# Mutating a minibinder against complement C1q 4

One glutamine on the target, complement C1q 4 from Otomorpha, was held from two sides by the starting 93-residue minibinder. A binder strand paired with the strand carrying that glutamine, while a binder helix touched it and ran on across the neighbouring sheet. All structures were computed, and effects on binding were estimated from the modelled interfaces rather than measured.

Target sequence: MKGKGVVLFFVLPLVLGQERTFSWDGPGEQTLAPDPINHNRVAFSVGLTDRRRCIGPLRTATNVIYQSIFINIGEAYNSSTGVFTVPRSGVYNLAFTVFSDAGSPGAALAVCVSIRRNSVALAALREIYDQDQEDQATAVLLVQLSAGDRITISLQAGCWICDDQNHYNTFSGFLLYATE

Starting binder: MKEVLSFRLYFEDKESGNRFSVYVVIYDFDVPEDKVEELKKELESRVEEVVKEIIKAHRKRKSGRKLSTEILQGVQRIIAAELLRLLRRLRRR

Backbone model:
């Protein structure tokens, strides 16, 4: 138990830049003229919806738009398009979680989503769930990205996801360190 | 884009019967090929250990936070911290 839980807590707040060291643009702070991206912290955490709703099934792959913003440091996630636009080249930790909702007798719930960089799939979660169980799948990626890359979650044709105000489906990411 | 390693782990919360899967994939890192399996096994072990602890702690605390959120955040933290540490060790060799 020692150290493992402590390391987990310290790493996330430090990387996300939620700690004390962030400055604001107050009048007394001009001696530390920040870089244009002076906090160099890029982090987002978004949920699918604040209300009960489903997306899909659709005939074509569709970009998932996460409408509930928990964190959007650097304002690089666009909740209107569902796109995280990489503001700074670097190594990123990206993650998403999906939740199965087996609502109808005889229906298998197929969770079929992929995380994409531009037009290229980086990873996919494809889970077939029994009707009488609630199952969750999480993907975590470590990847070097270039400024301007577009990161999206794509729902595959014929699949669907459902959520409610409990935010079972989430998408998040943060900059571990810049490479430029 | 080049995949360096990936793995998938499955867990069950025996009280609820709910099942969880965790998929980890790492791209575009210069890891010596003879060290990839070692790194994969170390990450698998750390992720498995952390997720089991999260499930156990969530059960005891009856936390208001969703278990899926705790798992995602815990795995993200481990991957961030452990991989960078391990990659720096491997590169110096």
């Amino acid at each position: 138990m020692k150290g493992k839980g402590v390391v987990l807590f310290f790493v996330l707040p430090l990387v996300l830049g939620q700690e004390r060291t962030f400055s604001w643009d107050g009048p007394g702070e001009q001696t530390l003229a920040p870089d244009p991206i002076n906090h160099n912290r890029v982090a987002f955490s978004v949920g699918l919806t604040d209300r009960r709703r489903c997306i899909g099934p659709l005939r074509t792959a569709t970009n998932v738009i996460y409408q509930s913003i928990f964190i959007n440091i650097g304002e690089a996630y666009n909740s209107s398009t569902g796109v995280f636009t990489v503001p700074r080249s670097g190594v990123y930790n990206l993650a998403f979680t999906v939740f199965s909702d087996a609502g109808s007798p005889g229906a298998a719930l197929a969770v079929c989503v992929s995380i994409r960089r531009n037009s290229v799939a980086l990873a996919a979660l494809r889970e077939i769930y029994d009707q009488d169980q609630e199952d969750q799948a999480t993907a975590v990626l470590l990847v070097q990205l270039s400024a301007g890359d577009r990161i999206t979650i794509s729902l595959q044709a014929g699949c669907w996801i459902c959520d409610d105000q409990n935010h079972y489906n989430t998408f998040s990411g943060f900059l571990l360190y810049a490479t430029e | 884009m080049k995949e360096v390693l990936s793995f998938r782990l499955y867990f069950e919360d025996k009280e609820s019967g709910n099942r969880f899967s965790v998929y980890v994939v790492i791209y575009d890192f210069d890891v010596p090929e003879d060290k990839v399996e070692e790194l994969k096994k170390e990450l698998e072990s750390r992720v498995e250990e952390v997720v089991k602890e999260i499930i156990k702690a969530h059960r005891k605390r009856k936390s208001g936070r969703k278990l899926s959120t705790e798992i995602l955040q815990g795995v993200q933290r481990i991957i961030a911290a452990e991989l960078l540490r391990l990659l720096r060790r491997l590169r110096r060799r």

## Round 1: S68L

Binder Ser68, on the interface helix, hydrogen-bonded to that glutamine, target Gln136. S68L was predicted to impair binding severely and was dropped. Leucine touched target Thr97 and Gln136 but made no hydrogen bonds, and nearby strand contacts disappeared, suggesting that a small polar residue suited this junction.

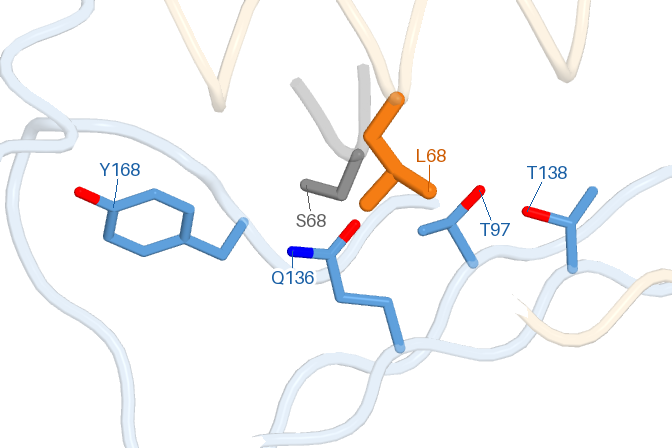
S68L, with the old side chain gray, the new one orange, and target Thr97, Gln136, Thr138 and Tyr168 blue. These views use one predicted model apiece and draw its polar contacts as dashes; some don't hold up in repeat predictions, and the text doesn't count them.

## Round 2: L83H

L83H replaced a helix leucine that rested on target Leu142. The predicted gain was large, and this design became the current lead. In a shifted pose, histidine kept that contact, reached target Leu176 and Tyr177, and hydrogen-bonded to the tyrosine. Its ring probably suited the patch by offering both a flat packing surface and polar nitrogens.

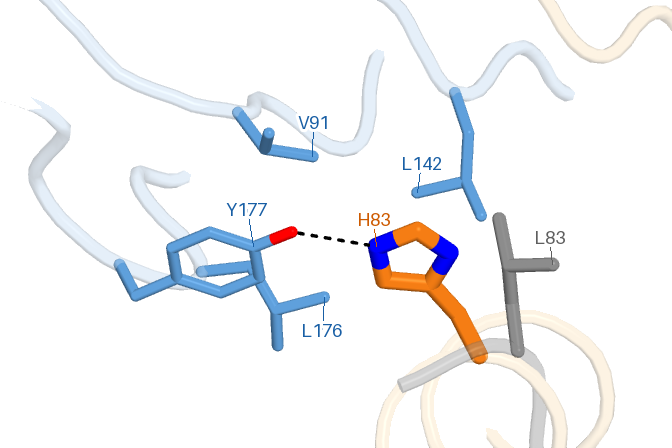
L83H among target Val91, Leu142, Leu176 and Tyr177.

## Round 3: M1F and L87F

Binder Met1 lay against target Arg117, Leu122 and Val143, and binder Leu87 against target Tyr177. Together, M1F and L87F were predicted to diminish binding, so neither was kept. Phe1 retained methionine's partners, but Phe87 made no stable contact, possibly explaining the loss.

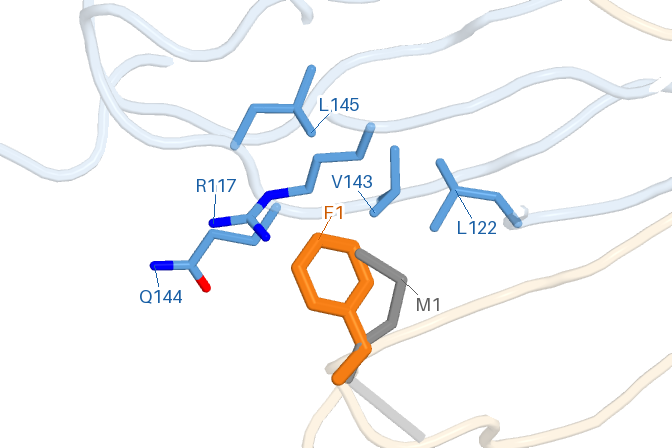
M1F beside target Arg117, Leu122 and Val143.

## Round 4: K66R

Binder Lys66, in a loop, touched target Asn166 and Tyr168 and hydrogen-bonded to the backbone of Asn166 and His167. K66R left predicted binding about the same and was not adopted. Arginine kept the packing without the hydrogen bonds, which apparently contributed little.

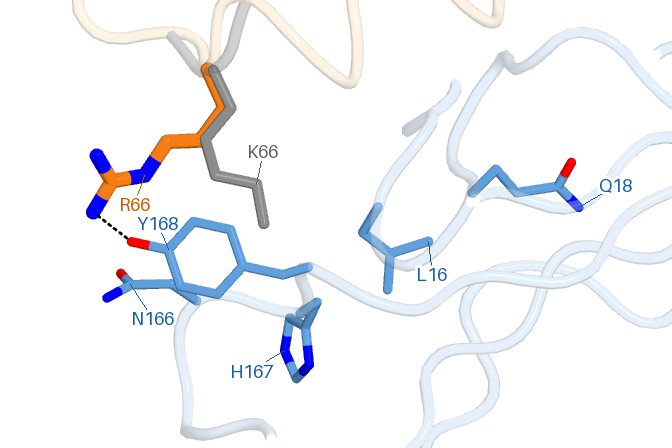
K66R near target Asn166, His167 and Tyr168.

## Round 5: I79R and L87F

On the binder helix, Ile79 covered target Val140 and Leu142, while Leu87 met target Tyr177. I79R with L87F brought a large predicted loss and was discarded. The binder could no longer be placed reliably. Because round 3 had included L87F with less damage, burying a charge against hydrophobic residues was the likelier cause.

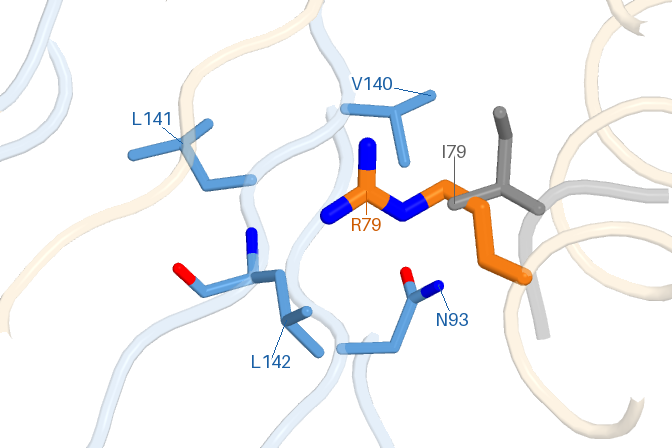
I79R with target Asn93, Val140 and Leu142.

## Round 6: Y23L

Tyr23, on the binder's pairing strand, contacted target Ala123, Leu125 and Ala139. Y23L was predicted to make little difference, and the current lead stayed. Leucine lost Ala123 but kept the other two and the backbone bonds to target Thr138 and Val140, so the aromatic ring seemed dispensable.

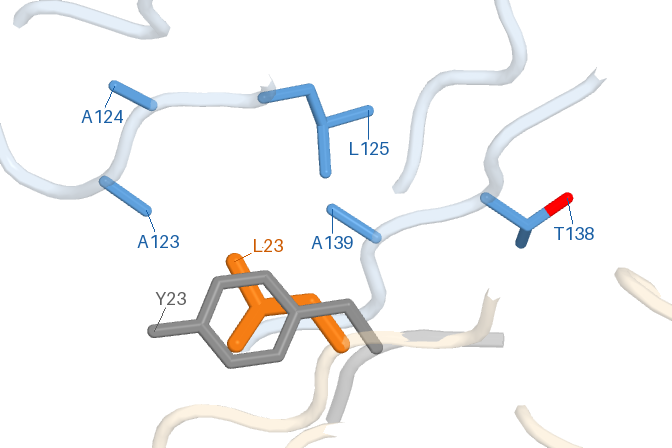
Y23L beside target Ala123, Leu125 and Ala139.

## Round 7: R19N and R65F

Binder Arg19 formed a salt bridge with target Asp132, whereas binder Arg65 had no lasting partner. Predicted binding held level with R19N and R65F, which were set aside. Asn19 lost the bridge but kept its backbone bond to target Gln136, perhaps the more important link. Phe65 found no stable contact.

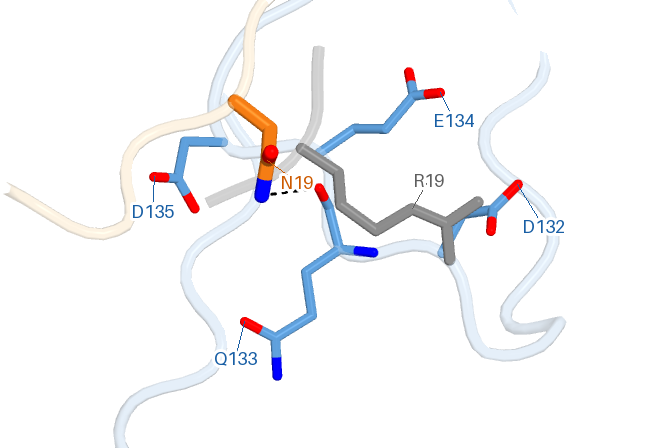
R19N near target Asp132, Gln133, Glu134 and Asp135.

## Round 8: R19H and K66Y

R19H and K66Y replaced the binder's salt-bridging arginine and the lysine lying along target Asn166 to Tyr168. Neither gain nor loss was predicted, and the current lead stood. His19 touched target Tyr129, while Tyr66 disengaged. A new salt bridge from binder Arg8 to target Glu127 may have compensated.

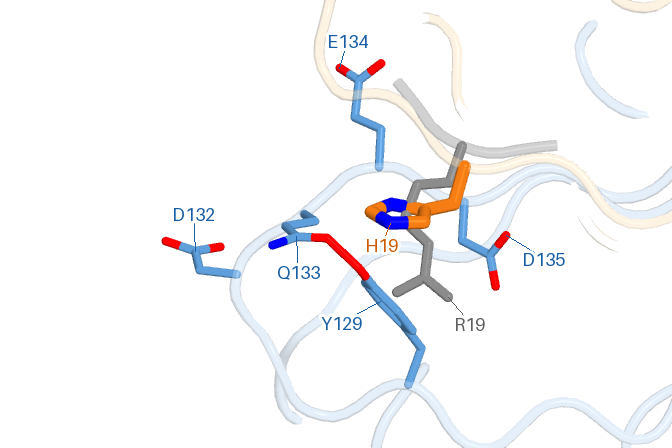
R19H with target Tyr129, Asp132 and Asp135.

## Round 9: V24L and I26V

On the binder strand, Val24 grazed target Val140 and Ile26 rested on target Leu142. V24L with I26V was predicted to diminish binding sharply and was rejected. Both contacts persisted in a shifted pose, and others appeared nearby, so the contacts did not explain the loss.

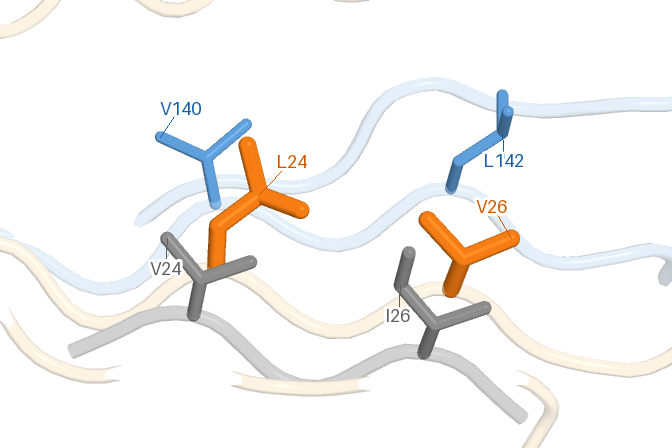
V24L and I26V beside target Val140 and Leu142.

## Round 10: T69V

Thr69, on the binder helix, had no consistent target contact. T69V was predicted to be neutral and was not retained. Valine found no partner either, which probably made losing the hydroxyl unimportant.

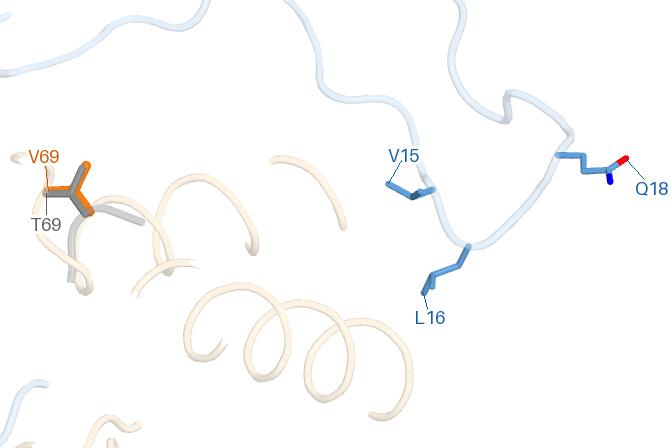
T69V with target Val15, Leu16 and Gln18.

## Round 11: Y27F

Binder Tyr27 sat against target Leu122 and Val143 and hydrogen-bonded to the Leu122 backbone. With Y27F, predicted binding scarcely moved, so tyrosine stayed. Phenylalanine preserved the packing and the backbone pairing with target Leu142, suggesting that the hydroxyl added little.

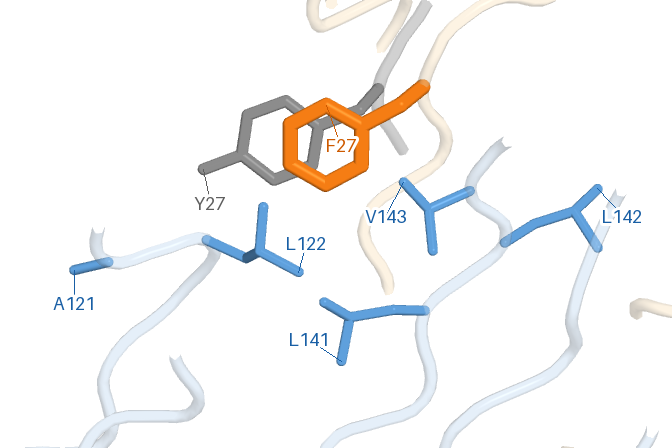
Y27F beside target Leu122, Leu142 and Val143.

## Round 12: R19H

R19H, now alone, replaced the binder arginine that bridged to target Asp132. No appreciable change in binding was predicted, and the mutation was left out. Histidine hydrogen-bonded to target Gln133 and kept the backbone bond to Gln136, again implying that the bridge was optional.

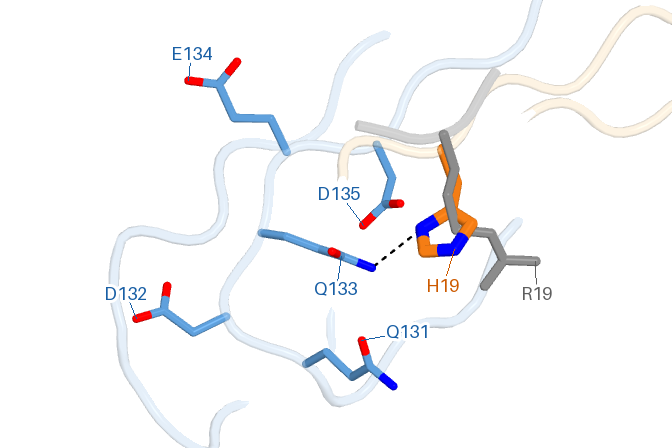
R19H near target Asp132, Gln133 and Asp135.

## Round 13: Q73I

Gln73, on the binder helix, lacked a steady target partner. Q73I had essentially no predicted effect and was not carried forward. Isoleucine reached target Val7, but this hydrophobic contact away from the sheet appeared to be worth little.

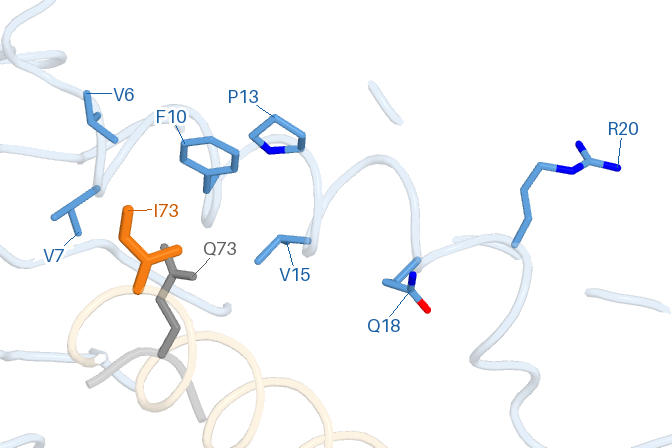
Q73I with target Val6, Val7 and Phe10.

## Round 14: R19K

R19K kept a positive charge where binder Arg19 met target Asp132. Predicted binding was comparable, leaving the current lead in place. Lysine bridged to target Asp130 instead and made backbone bonds to Glu134 and Gln136. This acidic stretch seemed to accept several polar arrangements.

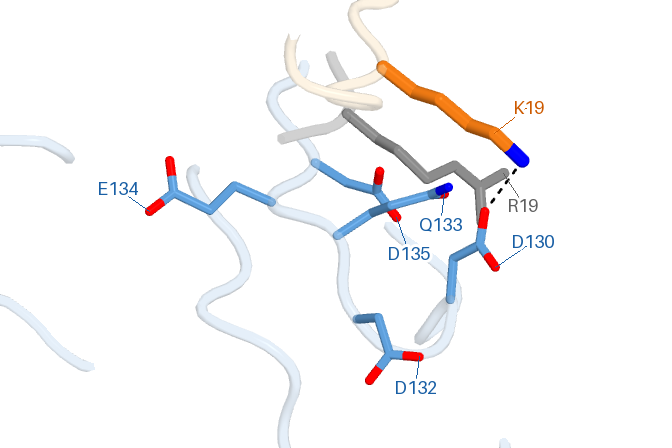
R19K near target Asp130, Asp132 and Glu134.

## Round 15: F20I and L87R

Binder Phe20 leaned on target Gln136, and binder Leu87 on target Tyr177. F20I with L87R was predicted to improve binding, and both entered the current lead. Each kept its partner as the pose shifted. Binder Asn18 and Arg19 gained hydrogen bonds to target Glu134 and Asp135, while binder Lys66 lost its own. Better strand anchoring may have helped, but neither mutation could be credited alone.

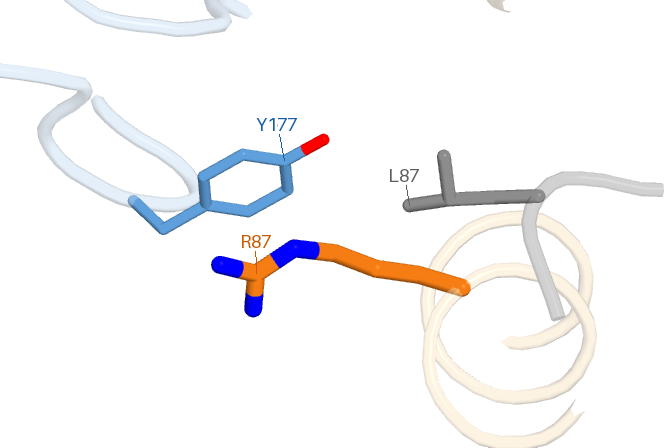
L87R beside target Tyr177.

## Round 16: V25K and F29V

Binder Val25 paired through its backbone with target Val140 and Leu142, while binder Phe29 had no persistent contact. V25K and F29V were predicted to leave binding much as it was and were passed over. Lys25 kept the pairing and touched target Ala123, and Val29 reached target Val91, Leu142 and Val143. Contacts lost by binder Tyr23 and Asp28 may have offset these additions.

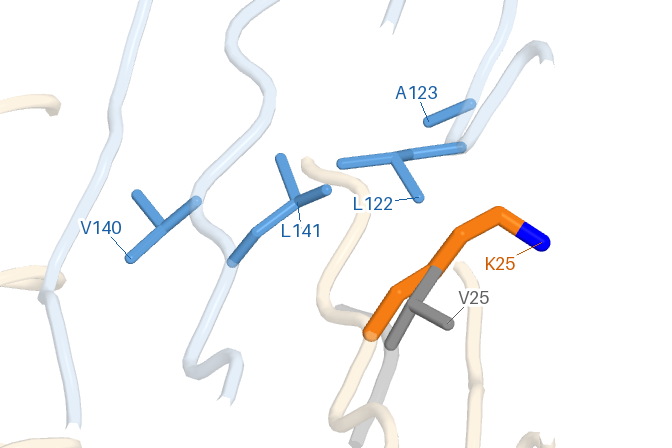
V25K with target Leu122, Ala123 and Val140.

## Round 17: S21P

Binder Ser21 hydrogen-bonded to target Glu127 and paired with the backbone of Gln136 and Thr138. A predicted loss followed S21P, so serine remained. Proline touched target Glu127 and Ala137 but kept only the Thr138 hydrogen bond. Lacking both an amide hydrogen and a hydroxyl, it probably frayed the pairing.

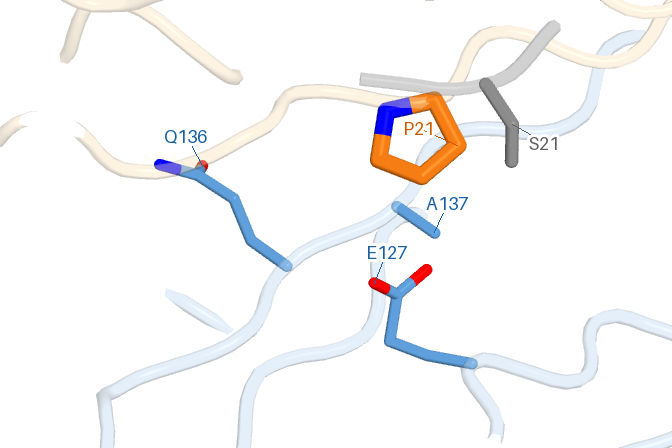
S21P beside target Glu127, Gln136 and Ala137.

## Round 18: S68L

In the current lead, Ser68 touched target Thr97 and hydrogen-bonded to target Gln136 and the Tyr168 backbone. S68L was predicted to impair binding and was dropped. Leucine contacted all three without hydrogen bonds. As in round 1, extra packing apparently could not replace the polar links.

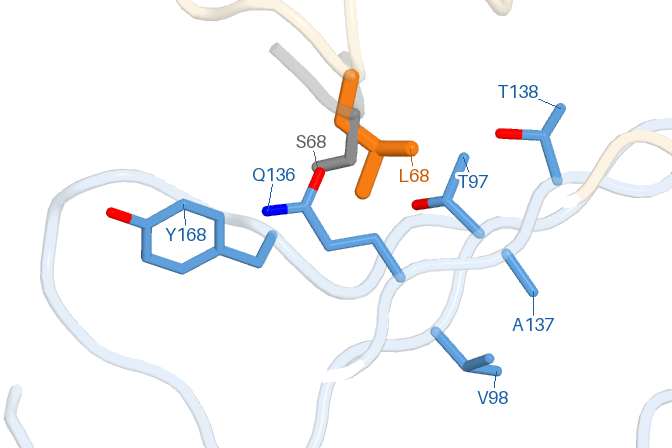
S68L among target Thr97, Gln136 and Tyr168.

## What the predictions favored

The best design came from round 15 and carried F20I, L83H and L87R, with a confidently modelled interface and a large predicted gain over the start.

Final binder: MKEVLSFRLYFEDKESGNRISVYVVIYDFDVPEDKVEELKKELESRVEEVVKEIIKAHRKRKSGRKLSTEILQGVQRIIAAEHLRLRRRLRRR

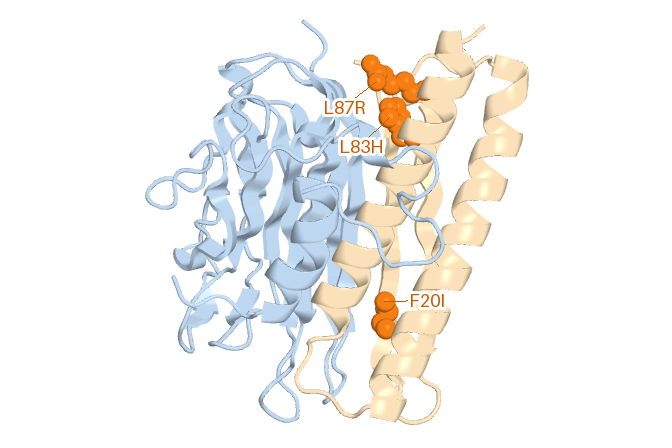
The final complex, with the target pale blue, the binder pale orange, and side chains changed by F20I, L83H and L87R as orange spheres.

The predictions favored a binder strand, residues 19 to 27, whose backbone paired with target Gln136 to Leu142. Position 19 accepted varied polar side chains, 23 accepted leucine, and 27 phenylalanine. Serine was preferred to proline at 21.

On the binder helix, they favored small, polar Ser68, hydrophobic Ile79 over target Val140 and Leu142, and most clearly His83, packing and hydrogen-bonding at target Tyr177. Binder Ile20 and Arg87 helped as a pair, while Leu72 and Gln76 contacted the target sheet broadly but were never varied. The changes to avoid were leucine at 68, proline at 21, V24L with I26V, M1F with L87F, and probably a charge at 79.